Side-chain substitutions in a minibinder against chemerin

The target was retinoic acid receptor responder protein 2, a mammalian chemoattractant also known as chemerin. The site consisted mostly of loops, with some residues from strands.

Target sequence: MKCLLISLALWLGTVGTRGTEPELSETQRRSLQVALEEFHKHPPVQLAFQEIGVDRAEEVLFSAGTFVRLEFKLQQTNCPKKDWKKPECTIKPNGRRRKCLACIKMDPKGKILGRIVHCPILKQGPQDPQELQCIKIAQAGEDPHGYFLPGQFAFSRALRTK

Starting minibinder, 70 residues: NESRRRRNLRKIREFYRWFRRQFSLIYRSFRRALRSGDSDDVEYALRQFIRNIISLFLEFMMFLEDLLDQ

In the starting model, the binder's first helix rested on target P43 and P44. Its second helix ran from target I121 and L122, past target R98 and R96, to target Q46 and L47. All structures, and all verdicts on whether binding rose, fell or held steady, came from computation rather than measurement.

Each round made two substitutions in the reference, the best design up to that point, and was compared with it. Residues belong to the binder unless labelled as the target's.

Round 1. E59Y with F63L sharply decreased predicted affinity. E59 had formed a salt bridge with target R98 while lying against target P44 and I121, and F63 had covered target P44 and Q46. The variant could not be placed reliably. Tyrosine lacks the negative charge and leucine the broad ring, so either substitution could have been responsible.

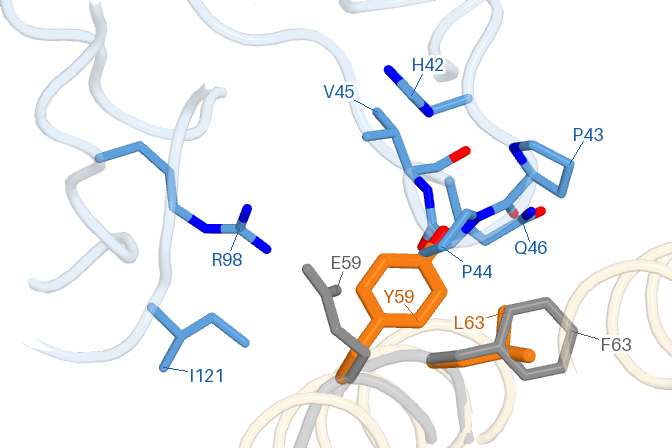
E59Y and F63L, overlaid on the reference pose near target P44, Q46, R98 and I121, with old side chains gray, new ones orange and target residues blue. Dashes in these pictures mark polar contacts in a single prediction; the text goes by what most predictions agree on, which may be fewer bonds.

Round 2. I54L and F63V made the design far less likely to bind, by the model. I54 had leaned on target L122, and F63 on target P44 and Q46; the new contacts were uncertain. Valine may have been too short to replace the ring, although the altered branching at position 54 could also have mattered.

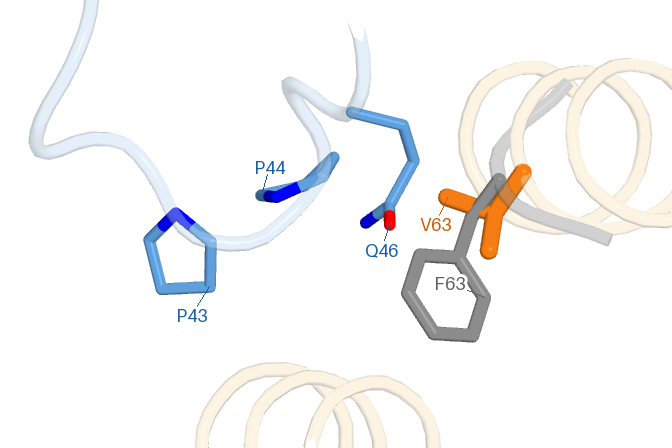
F63V beside target P43, P44 and Q46.

Round 3. The pair R51N and S55W was predicted to be harmful. R51 had lain along target L122 and hydrogen-bonded to the backbone of target L122 and K123, whereas N51 made no lasting contact. Position 55 exchanged target L122 for target I121, and E14 lost its contact with target P43. Asparagine probably lacked the reach of arginine, and the bulky tryptophan may have shifted the binder.

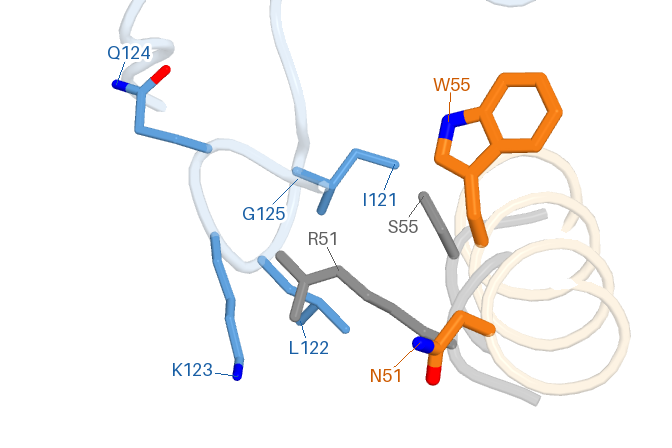
R51N and S55W along the target segment from I121 to G125.

Round 4. With L58I and E65K, predicted affinity fell steeply. L58 had rested against target I121 and L122, and E65 had formed a salt bridge with target R96. No dependable arrangement emerged for the variant. Lysine would be expected to repel that arginine, while isoleucine, branched close to the backbone, might fit the hydrophobic pair less well.

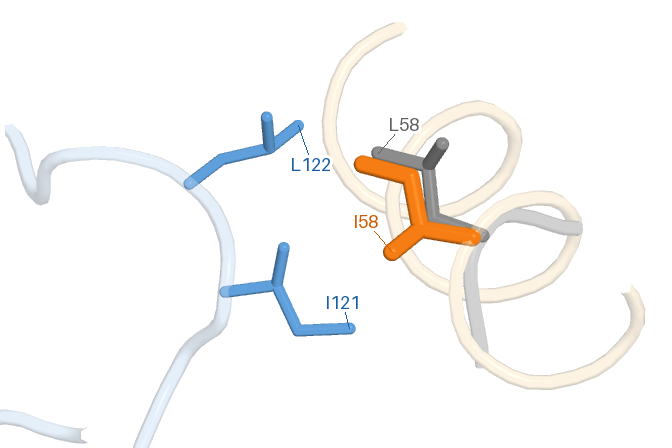
L58I superimposed on the reference pose, with target I121 and L122.

Round 5. Q22N and M62Y increased predicted affinity. Position 22 had no persistent target contact in either form. Y62 lay against target R96 and I121, as methionine had, so the partners alone did not explain the gain. An aromatic ring may have offered a better surface for the flat, charged end of arginine, but neither substitution was tested alone. Both were carried into the new reference.

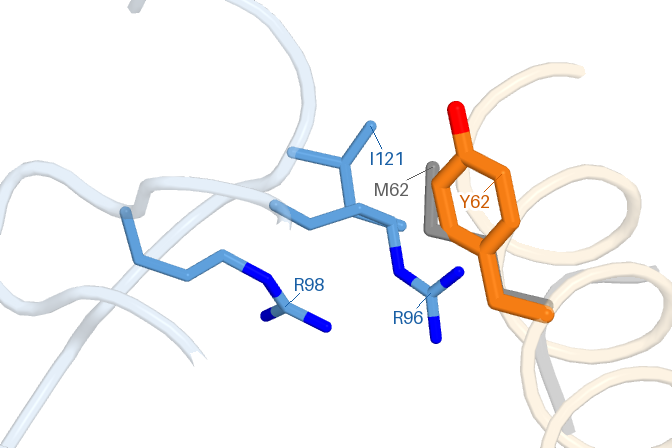
M62Y near target R96, R98 and I121.

Round 6. Combining K11Y with R51V was predicted to be very harmful. In the reference, K11 hydrogen-bonded to target Q46, while R51 bonded to the backbone of target L122 and K123 and touched target L122 and Q124. The variant's placement was unreliable. A valine side chain cannot donate hydrogen bonds, which suggested, as in round 3, a need for a long donor at position 51; K11Y may have added to the loss.

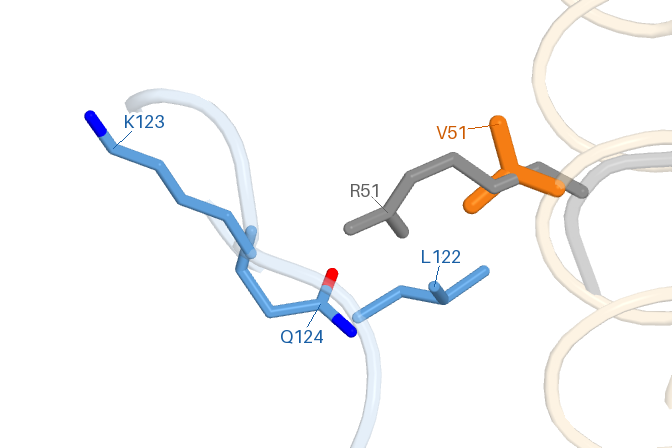
R51V laid onto the reference pose beside target L122, K123 and Q124.

Round 7. E14L and E59D left the design much less likely to bind, by the model. E14 had touched target P43, and E59 had paired with target R98, but the new contacts could not be assigned. Aspartate keeps the charge of glutamate on a chain one carbon shorter, so inadequate reach was plausible. A contribution from E14L could not be excluded.

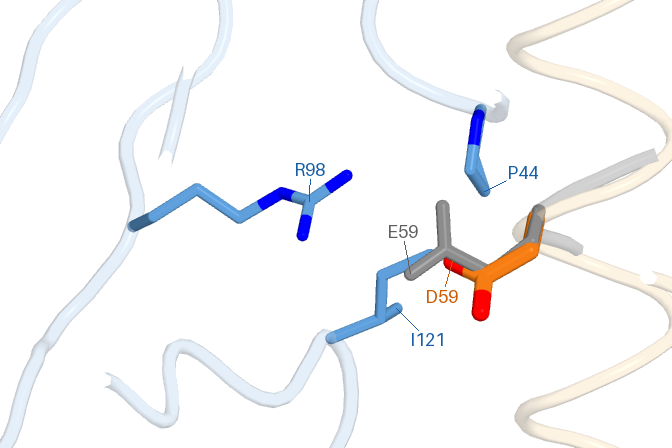
E59D overlaid on the reference pose among target P44, R98 and I121.

Round 8. W18K together with D66S caused a large decrease in predicted affinity. W18 had covered target P43 and P44. D66 had touched target Q46 and L47, hydrogen-bonded to target Q76 and formed a salt bridge with target R96. The model found no convincing complex. Proline rings pack well against aromatic faces, which lysine lacks, and serine cannot supply a salt bridge, so both substitutions could have been costly.

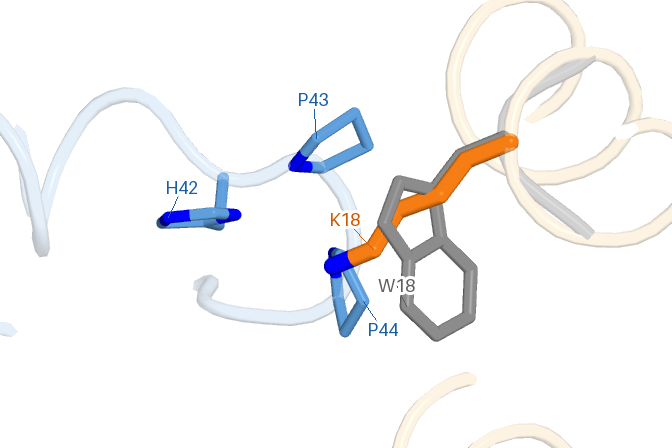
W18K placed on the reference pose, with target H42, P43 and P44.

Round 9. K11N and D69Y were predicted to be harmless, though no better than the reference. N11 touched target Q46 without the hydrogen bond that lysine had made, and the backbone of F63 gained a bond to the same glutamine, perhaps in compensation. D69 had only grazed target K92, and Y69 found no regular partner. Neither substitution was retained.

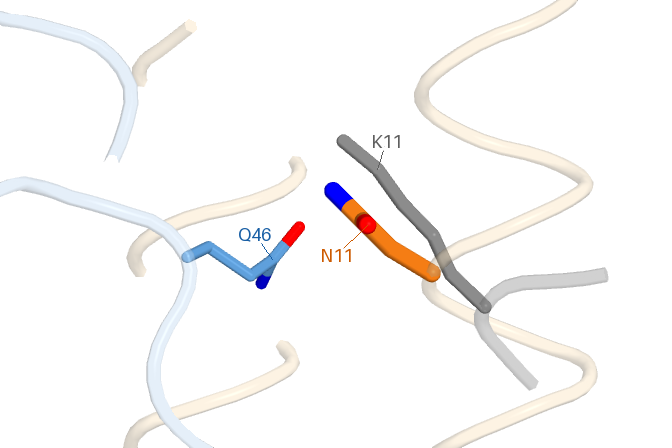
K11N next to target Q46.

Round 10. After R51M and E59R, predicted affinity dropped greatly. The variant had no well-defined position on the target. Methionine is long but could not reproduce the hydrogen bonds from R51 to the backbone of target L122 and K123. Arginine at position 59 would also face target R98, probably replacing attraction with repulsion.

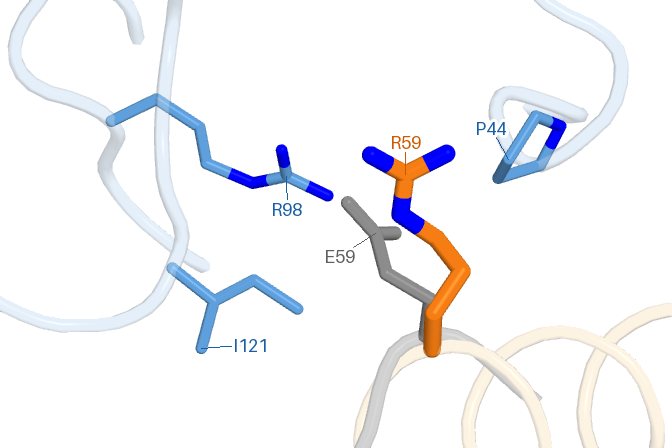
E59R superimposed on the reference pose near target P44, R98 and I121.

Round 11. S55N and D69A made the design more likely to bind, by the model. In the reference, S55 only brushed target I121 and L122. N55 hydrogen-bonded to the backbone of both and rested on target P120, while A69 gave up a marginal contact with target K92. The longer amide side chain, able to donate and accept hydrogen bonds, was the likelier source of the gain, although it was not tested alone. This variant became the reference.

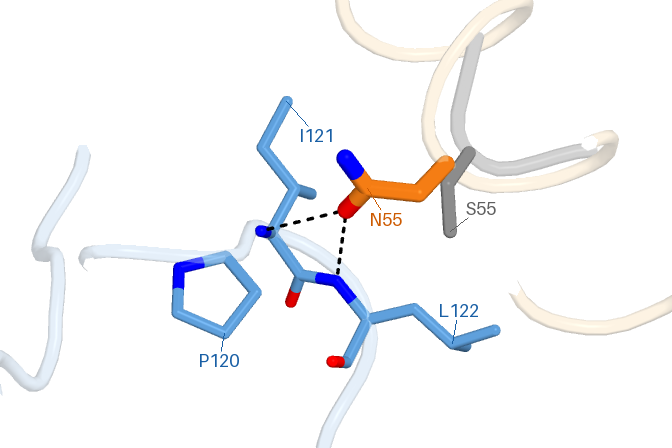
S55N alongside target P120, I121 and L122.

Round 12. D40G with L46I left predicted affinity about the same. Both positions lay in the second helix, and neither engaged the target consistently before or after substitution. That probably explained why even glycine, usually unfavorable in a helix, was tolerated. The reference was kept.

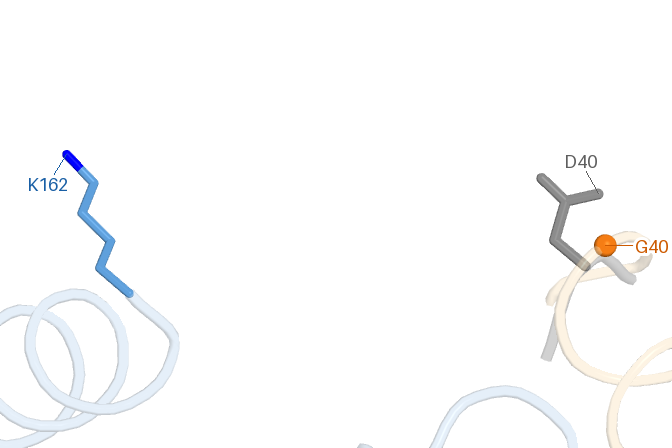
D40G shown with target K162.

Round 13. E59A and Y62K were predicted to do severe harm. Their contacts could not be established. Alanine removed the acid that had paired with target R98 and most of the chain that had met target P44 and I121. Lysine replaced the ring against target R96 and I121 with a positive charge, a likely mismatch beside arginine.

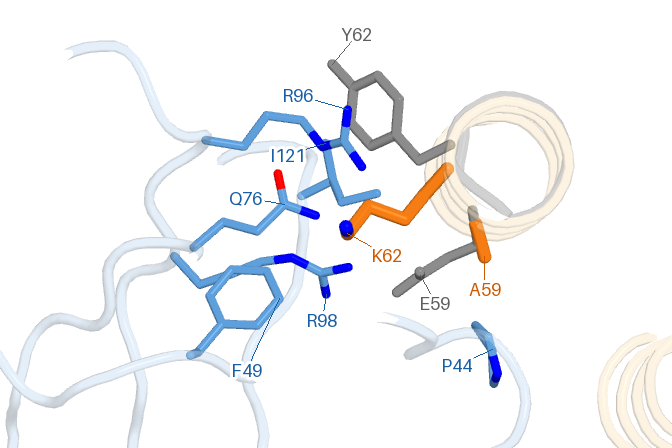
E59A and Y62K overlaid on the reference pose near target P44, R96, R98 and I121.

Round 14. The variant carrying Y62W and D66V was far less likely to bind, by the model. No trustworthy binding geometry was obtained. Tryptophan preserved aromatic character but may have been too large beside target R96 and I121. Valine could keep neither the salt bridge to target R96 nor the hydrogen bond to target Q76, consistent with the role suspected for D66 in round 8.

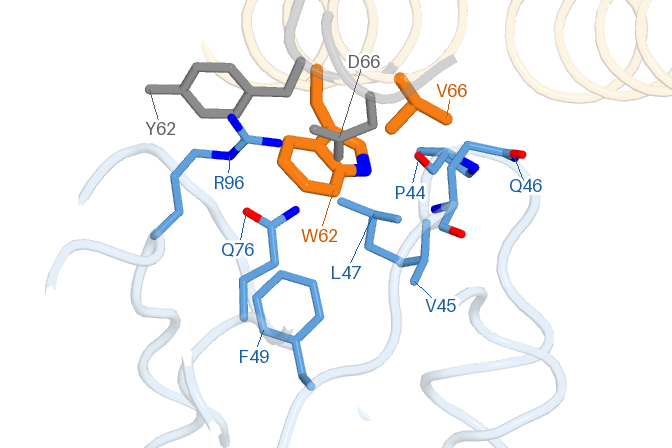
Y62W and D66V laid onto the reference pose near target Q46, L47, Q76 and R96.

Round 15. L25M and Q48I made little difference to predicted affinity. Position 25 in the first helix and position 48 in the second had no sustained target contact in either design, so there was apparently little to gain or lose. The substitutions were not carried forward.

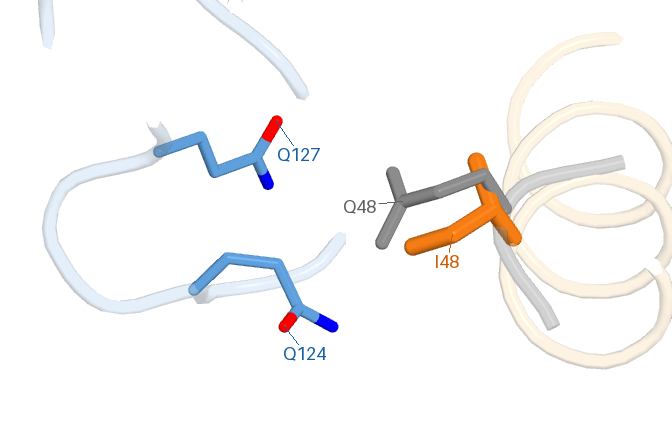
Q48I shown with target Q124 and Q127.

Round 16. D40G, now paired with Y44R, was predicted to be roughly neutral. Position 40 again made no lasting contact with the target. Y44 had rested against target Q127, and arginine did not maintain that contact, suggesting that it contributed little. The reference was unchanged.

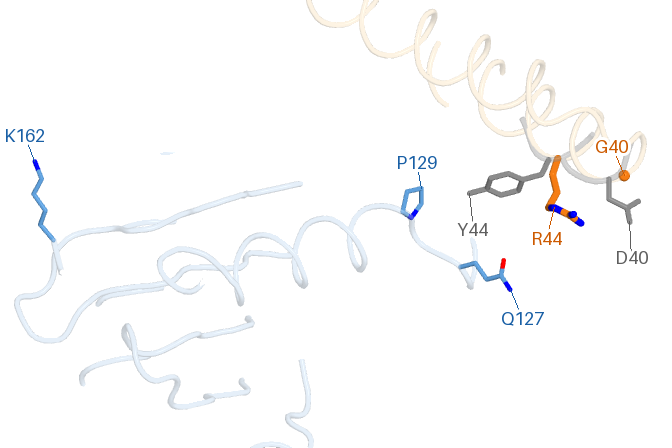
Y44R and D40G with target Q127, P129 and K162.

Round 17. Y44W and E59D greatly decreased predicted affinity. W44 only skimmed target Q127. D59 still lay against target P44 and I121, but the salt bridge to target R98 was gone. Because the contact at position 44 had seemed dispensable in round 16, and E59D had also featured in the loss in round 7, the shortened acid was the more probable cause.

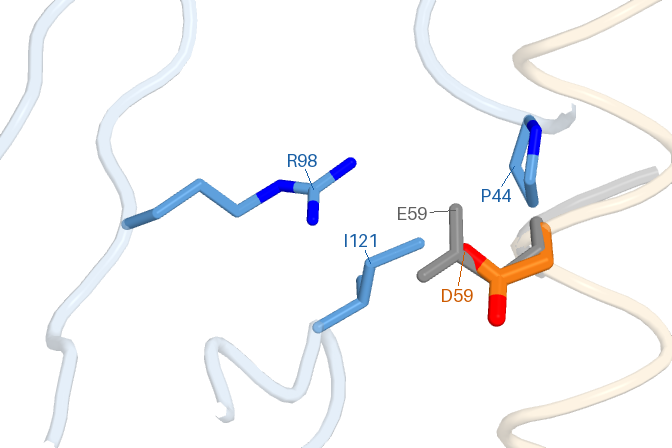
E59D among target P44, R98 and I121.

Round 18. F15K combined with E65D was predicted to be highly harmful. F15, in the first helix, had sat against target P44, and E65, in the second, had formed a salt bridge with target R96. How the variant met the target remained unclear. Lysine offered no aromatic face to the proline, and aspartate, though still negative, may have fallen short of the arginine. The two effects could not be separated.

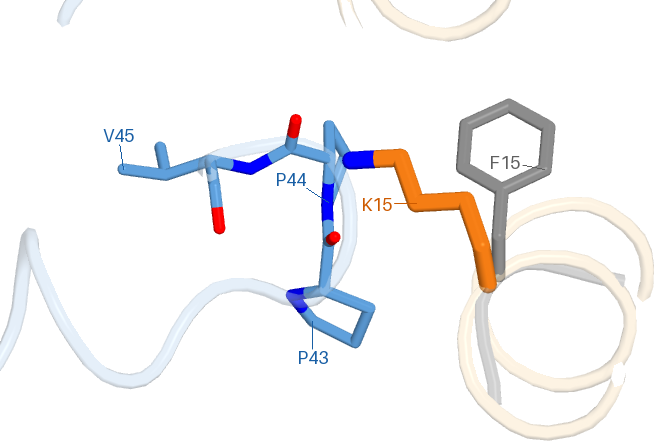
F15K overlaid on the reference pose beside target P43, P44 and V45.

The best design was the one from round 11, carrying Q22N, S55N, M62Y and D69A. Its interface was modelled with confidence, and its predicted affinity was far above that of the starting design.

Final sequence: NESRRRRNLRKIREFYRWFRRNFSLIYRSFRRALRSGDSDDVEYALRQFIRNIINLFLEFMYFLEDLLAQ

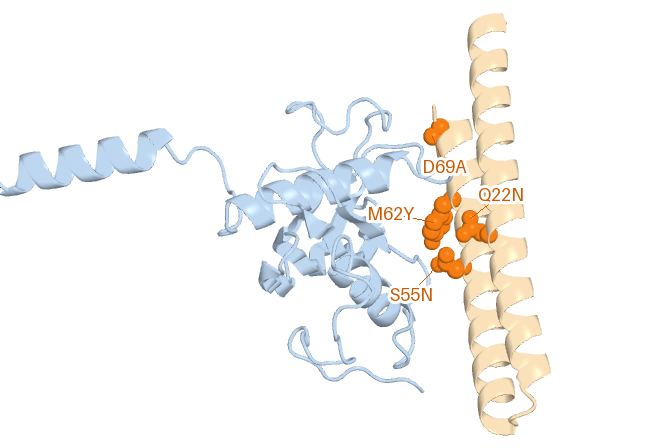
The final complex, with the target pale blue, the binder pale orange and side chains that differ from the start as orange spheres.

Taken together, the predictions favored acids facing the target's arginines: E59 at target R98, and E65 and D66 at target R96. The evidence was strongest at position 59, where both the charge and the length of glutamate seemed necessary. The predictions also favored side chains that hydrogen-bonded to the backbone of target I121 to K123, namely a long arginine at 51 and an asparagine at 55. Around these, the preferred design placed Y62 against target R96 and I121, aliphatic I54 and L58 against target L122 and I121, and aromatic F15, W18 and F63 around target P43 and P44.

Since substitutions came in pairs, these individual preferences remained inferences. The predictions argued against positive charges near the target's arginines, against shortening or removing the interface acids at 59, 65 and 66 or R51, and against replacing the aromatic rings at 15, 18, 62 and 63 with smaller or charged side chains. Positions 25, 40, 46, 48 and 69, which had little or no target contact, appeared the freest to vary.